The target was a bacterial DUF2620 domain-containing protein.

Target sequence: MRVAIGGMKKPEMEAAIKRADSTIETVITTDIGAVPMLESGEVDYYFGACESGGGAAISILIGMIGYGKCCTVAKNGGQVNPEVIQKFIKDGKIVFGMAHDSIEKAVPVLVEALINAQ

Starting nanobody, numbered sequentially: EVQLVESGGGLVQAGGSLRLSCAASGFTFSLPIVTWYRQAPGKEREWVAAITSSGRTFYADSVKGRFTISRDNSKNTVYLQMNSLKPEDTAVYYCNVYEDSVDKDSAEYWGQGTQVTVSS

All structures and binding effects here were computed, and only experiments could confirm them.

## Candidate 1

With p.Ile33Val and p.Val102Pro in place, the binder was predicted to outperform the starting design. In CDR1, the smaller Val33 kept target Ile60 but released Ile32, while Pro102 in CDR3 shifted from target Thr29 to Thr30. Binder Asp105 gained a hydrogen bond to the target's Lys9 backbone. Proline may have stiffened the loop, although neither edit was tested alone. This became the current lead.

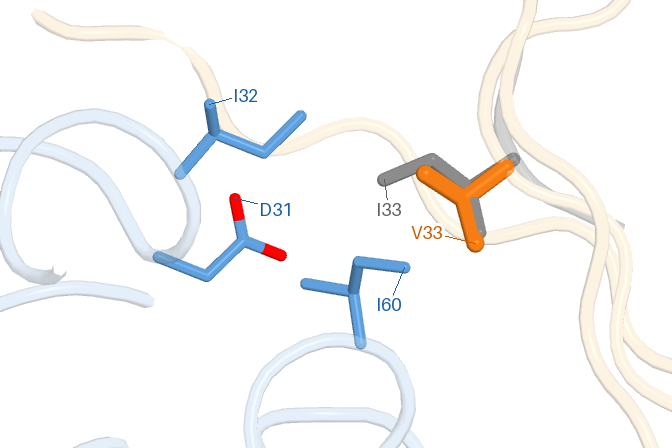
The p.Ile33Val edit near target Asp31, Ile32 and Ile60, with the old side chain gray, the new one orange and target residues blue. Throughout, dashed lines are the polar contacts of just the one model drawn; some don't hold up in repeat predictions, and the text doesn't count them.

## Candidate 2

Predicted affinity following p.Arg56Gln, p.Tyr98Leu, p.Pro102Gly and p.Asp105Tyr was far lower. In CDR3, Leu98 lost tyrosine's contacts with target Ala49 and Ala56, Gly102 only grazed the target, and Tyr105 lost the bond to target Lys9. Gln56 in CDR2 made no lasting contact. Any of these changes could have contributed.

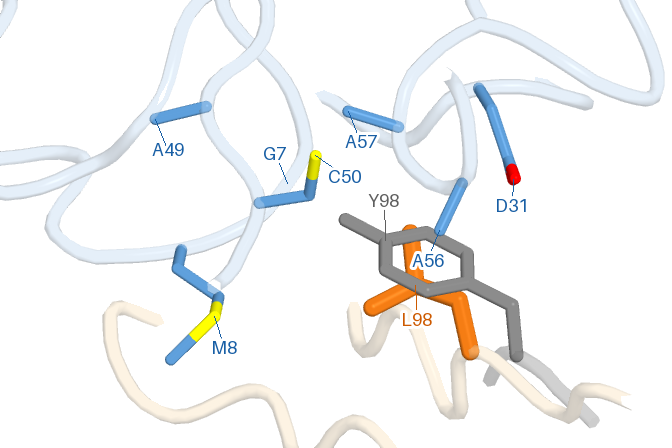
The p.Tyr98Leu edit near target Ala49, Ala56 and Ala57.

## Candidate 3

The variant carrying p.Asp100Ser and p.Glu108Asn was expected to be much less able to bind, and no reliable complex emerged. Binder Asp100 had formed a salt bridge with target Lys10 and hydrogen bonds to the Gly7 and Asp31 backbones. Binder Glu108 had bonded to the target's Glu51 backbone. Both CDR3 acids lay near target acids, but any relief of repulsion apparently failed to repay the lost bonds.

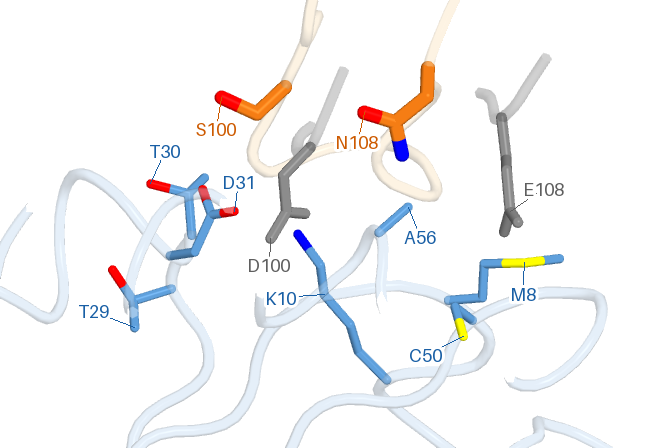
The p.Asp100Ser and p.Glu108Asn edits near target Lys10, Asp31 and Ala56.

## Candidate 4

With only p.Tyr98Leu in place, the modelled binder fell far below the current lead. Leucine again retained target Ala57 but lost the packing on Ala56 and the hydrogen bond to the Ala49 backbone. This edit was therefore damaging by itself, probably because leucine could not cover the surface that the aromatic ring had.

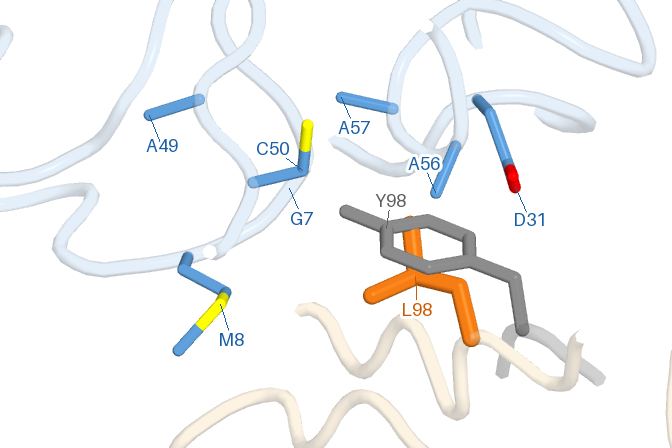
The p.Tyr98Leu edit beside target Ala49, Ala56 and Ala57.

## Candidate 5

Computed affinity following p.Lys104Arg was essentially unchanged. Neither basic side chain held a stable contact from this CDR3 position, and the neighboring Asp105 lost its bond to target Lys9 without evident cost. The edit was not kept.

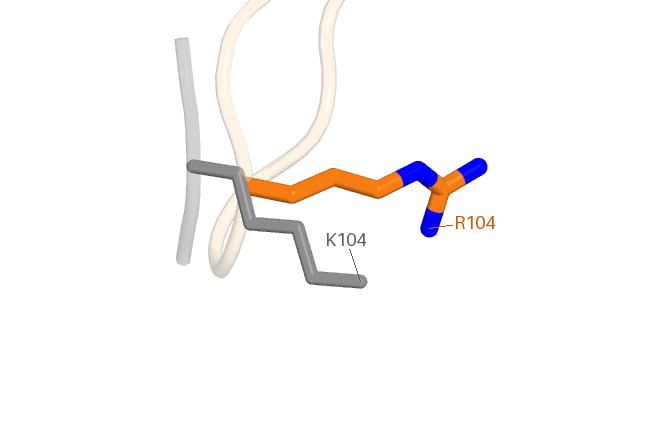
The p.Lys104Arg edit, with no target residue close enough to draw.

## Candidate 6

The p.Asn96Leu variant was predicted to be better able to bind. At the base of CDR3, asparagine had merely brushed target Ala56 and Ser59, whereas leucine packed against Ala56. Framework Tyr37 also gained packing on target Ser59. A nonpolar side chain plausibly suited alanine's methyl group better than an amide did. The gain came despite binder Tyr98 losing its bond to target Ala49, suggesting that this bond was dispensable. This became the current lead.

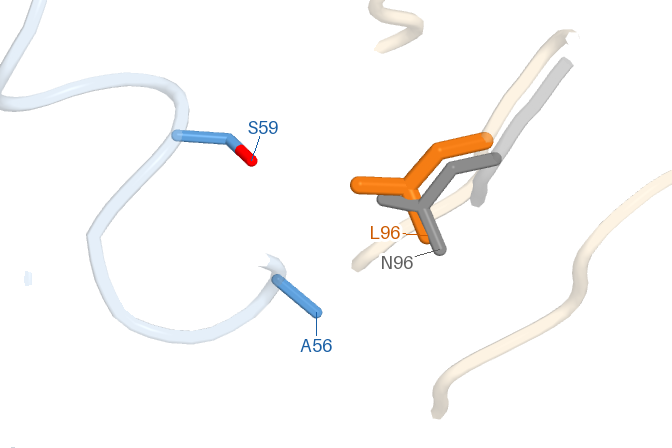
The p.Asn96Leu edit near target Ala56 and Ser59.

## Candidate 7

With p.Phe58Trp and p.Asp100Trp in place, the binder was predicted to trail the current lead badly and had no dependable docking position. Phe58 in CDR2 had rested on the target's helical Ile60, Gly63 and Met64. Tryptophan added bulk at both positions and could not reproduce Asp100's salt bridge.

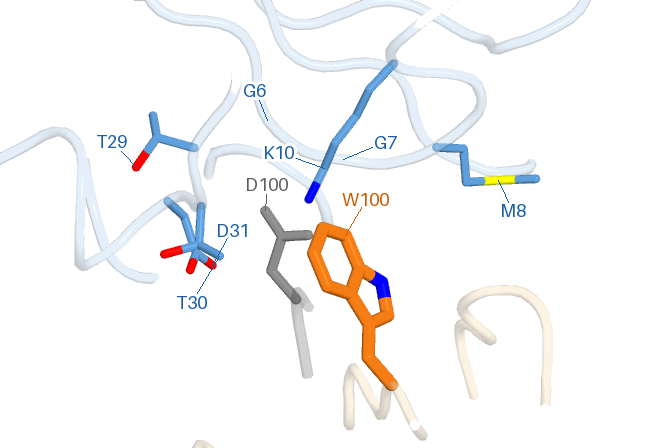
The p.Asp100Trp edit, overlaid on the earlier pose, near target Gly7, Lys10 and Asp31.

## Candidate 8

Expected affinity following p.Thr52Leu and p.Glu108Leu dropped sharply, and the binding mode was uncertain. Thr52 in CDR2 had packed on target Ile60. Leucine at binder position 108 could offer packing but no side-chain bond to the target's Glu51 backbone, a possible cause that the paired edits left unproven.

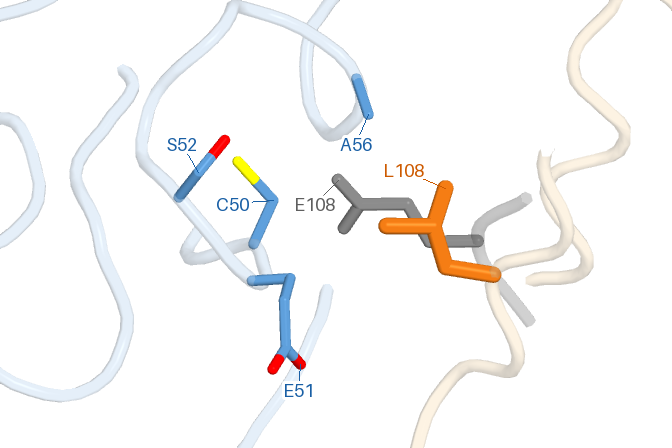
The p.Glu108Leu edit near target Glu51 and Ala56.

## Candidate 9

The variant with p.Val33Ala and p.Arg56Gln was predicted to bind about as well as the current lead. Binder Ala33 still reached target Ile60, and Gln56, like arginine, only skimmed target Met64. Neither position seemed to need its larger side chain, but the edits were not retained.

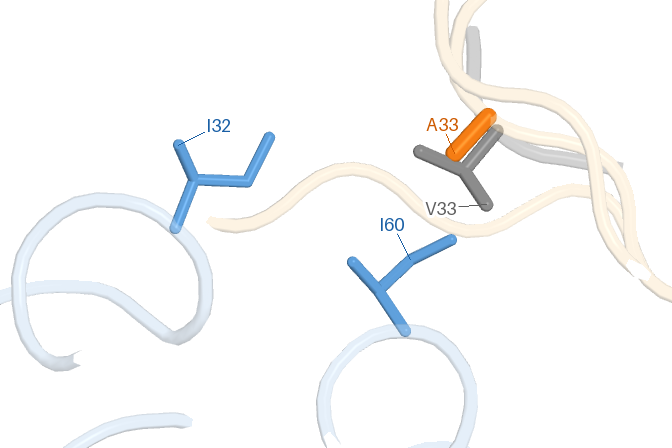
The p.Val33Ala edit near target Ile32 and Ile60.

## Candidate 10

With p.Thr35Ala, p.Arg56Asp, p.Leu96Phe and p.Pro102Gly in place, the modelled binder greatly underperformed the current lead and could not be placed reliably. Binder Thr35, Leu96 and Pro102 had packed on target Ser59, Ala56 and Thr30, respectively. Lost packing, crowding by phenylalanine or a looser loop were all possible causes.

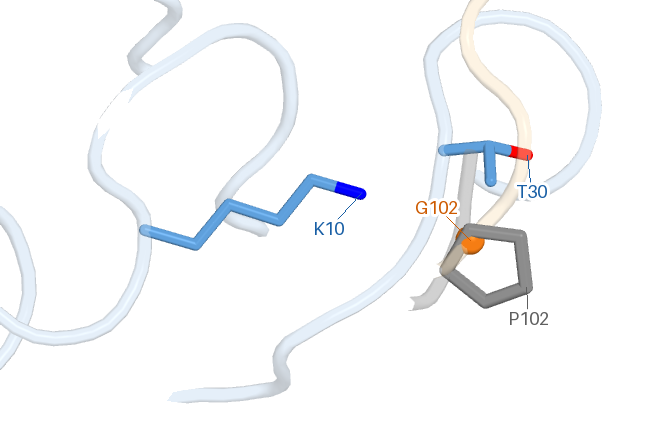
The p.Pro102Gly edit near target Lys10 and Thr30.

## Candidate 11

Predicted affinity following p.Ser101Asp and p.Lys104Glu stayed about level, and neither edit was kept. Binder residue 101 bonded to target Lys10 through its backbone, which survived the side-chain change, while Glu104 remained peripheral. Adding acids near that lysine produced no new salt bridge.

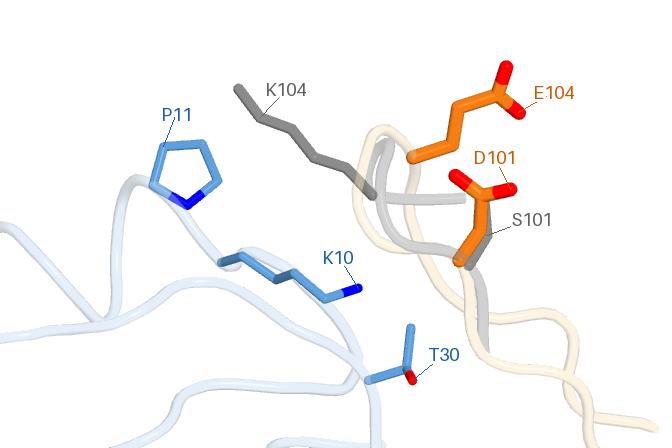
The p.Ser101Asp and p.Lys104Glu edits near target Lys10, Pro11 and Thr30.

## Candidate 12

The variant combining p.Val33Ser, p.Arg56Val, p.Ser101Gln and p.Lys104Arg was expected to bind better. Binder Ser33 kept target Ile60, while Val56 had no persistent contact. Gln101 preserved the backbone bond to target Lys10, and Arg104 added one. Binder Tyr98 and Pro102 gained packing on target Asp31 and Thr29, respectively. CDR3 may have seated more closely, but no single edit could be credited, and p.Lys104Arg alone had been neutral earlier. All four entered the current lead.

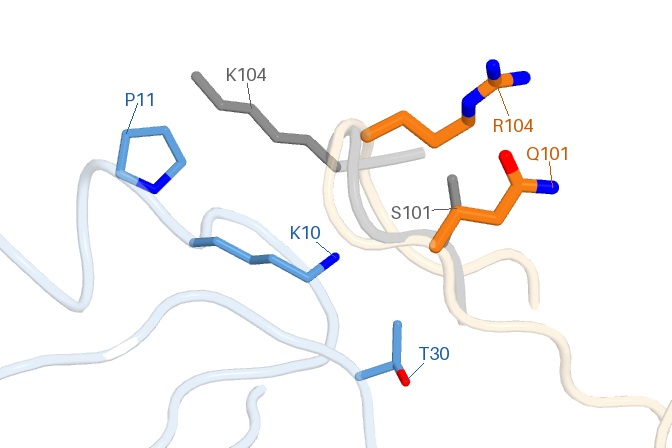
The p.Ser101Gln and p.Lys104Arg edits near target Lys10, Pro11 and Thr30.

## Candidate 13

With p.Ser33Gly, p.Thr35Ile, p.Tyr98Phe and p.Arg104Glu in place, the binder was predicted to fall well short of the current lead, with no trustworthy pose. The edits removed the side chain facing target Ile60, enlarged the one against Ser59 and stripped binder Tyr98 of its hydroxyl. Glutamate at binder position 104 had been tolerated before, which cast more suspicion on the other edits.

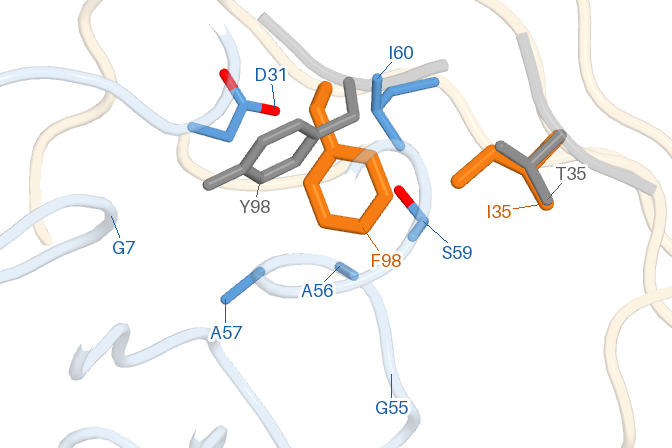
The p.Tyr98Phe and p.Thr35Ile edits, overlaid on the earlier pose, near target Asp31, Ala56 and Ser59.

## Candidate 14

Computed affinity following p.Asp100Phe was far lower, and no convincing complex formed. Phenylalanine could supply neither the charge for target Lys10 nor the hydrogen bonds to the Gly7 and Asp31 backbones. This isolated edit pointed to a need for the carboxylate, consistent with the earlier serine and tryptophan variants.

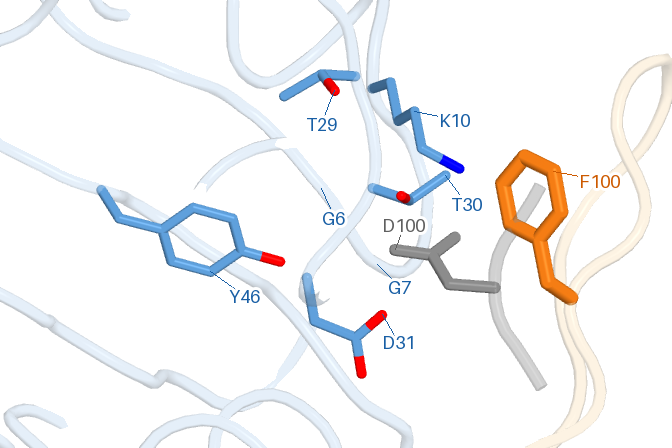
The p.Asp100Phe edit, overlaid on the earlier pose, near target Gly7, Lys10 and Asp31.

## Candidate 15

The p.Leu96His variant was predicted to be far less able to bind. Histidine still packed on target Ala56, but binder Tyr37 lost its packing and hydrogen bond with target Gly55. The polar ring probably fitted this site poorly and disturbed the adjacent framework contact.

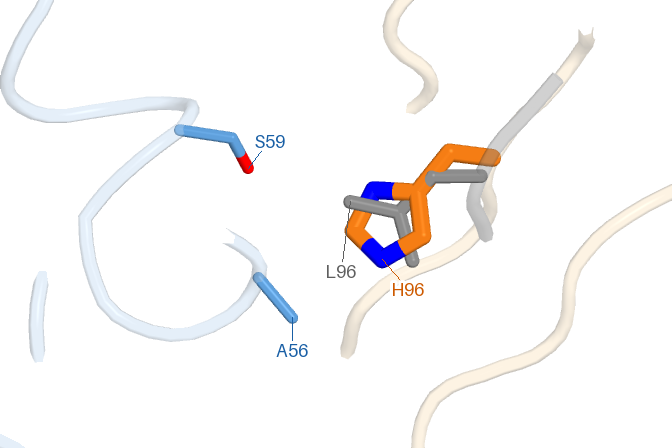
The p.Leu96His edit near target Ala56 and Ser59.

## Candidate 16

With p.Asp105Ile and p.Glu108His in place, the modelled binder lagged far behind the current lead and lacked a reliable pose. Binder Asp105 had packed on target Met8 and bonded to the Lys9 backbone, while Glu108 had bonded to the Glu51 backbone. Losing either carboxylate could have loosened CDR3's hold on these target loops.

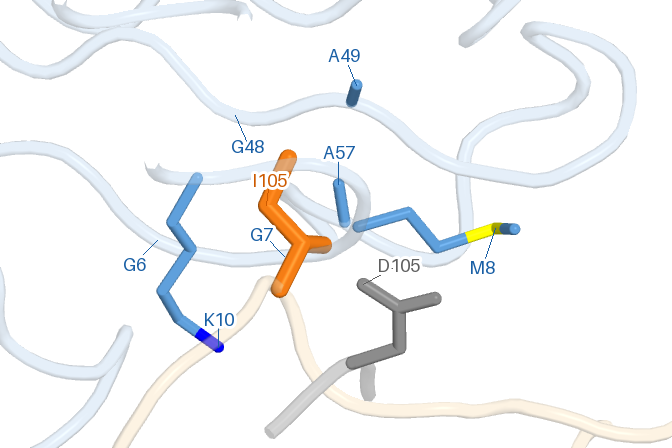
The p.Asp105Ile edit, overlaid on the earlier pose, near target Gly7, Met8 and Lys10.

## Candidate 17

Expected affinity following p.Gln101Trp and p.Pro102Met was much lower, and the binder's placement was uncertain. Binder position 101 had accepted several polar residues, but tryptophan was far bulkier. Methionine replaced the rigid ring that had rested on target Thr29 and Thr30. Either edit could have distorted the loop.

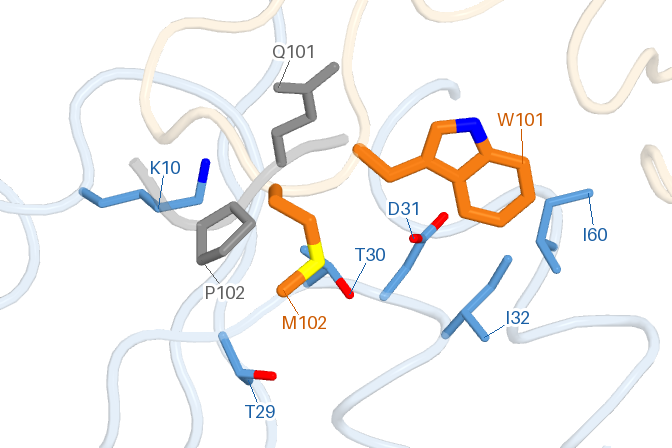
The p.Gln101Trp and p.Pro102Met edits, overlaid on the earlier pose, near target Lys10, Thr29 and Thr30.

## The resulting design

Candidate 12 was the best overall, with a confidently modelled interface and predicted binding far better than the start. It carried p.Ile33Ser, p.Arg56Val, p.Asn96Leu, p.Ser101Gln, p.Val102Pro and p.Lys104Arg.

Final sequence: EVQLVESGGGLVQAGGSLRLSCAASGFTFSLPSVTWYRQAPGKEREWVAAITSSGVTFYADSVKGRFTISRDNSKNTVYLQMNSLKPEDTAVYYCLVYEDQPDRDSAEYWGQGTQVTVSS

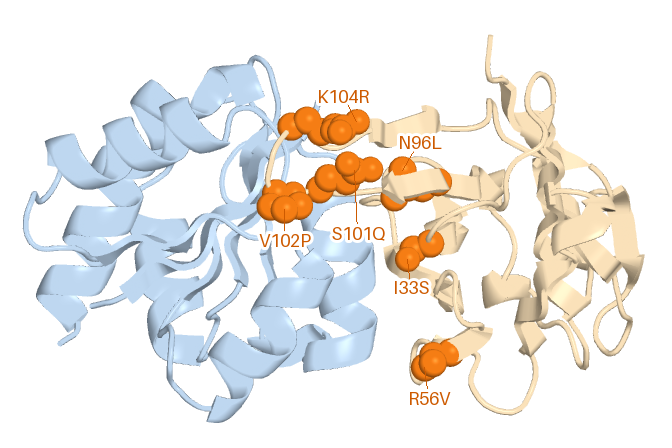
The final complex, with the target pale blue, the binder pale orange and changed side chains as orange spheres.

The predictions favored a binder that gripped the target's loops with acids and covered its helical surface with fitted packing. The clearest preferences were binder Asp100 at target Gly7, Lys10 and Asp31, Tyr98 over Ala56 and Ala57, and Leu96 against Ala56. Glu108, Asp105 and Pro102 also appeared worth keeping, although they were replaced only alongside other edits.

Binder Thr35, Tyr37, Trp47 and Phe58 covered the target from Gly55 to Met64, and Glu44 paired with target Lys75. Of these, the three framework residues were never varied. Binder position 33 accepted small side chains, 101 accepted polar ones, and 56 and 104 were permissive. The predictions argued against bulky aromatics at 100, leucine at 98, polar residues at 96, and removing a hydrogen-bonding acid merely because a target acid lay nearby.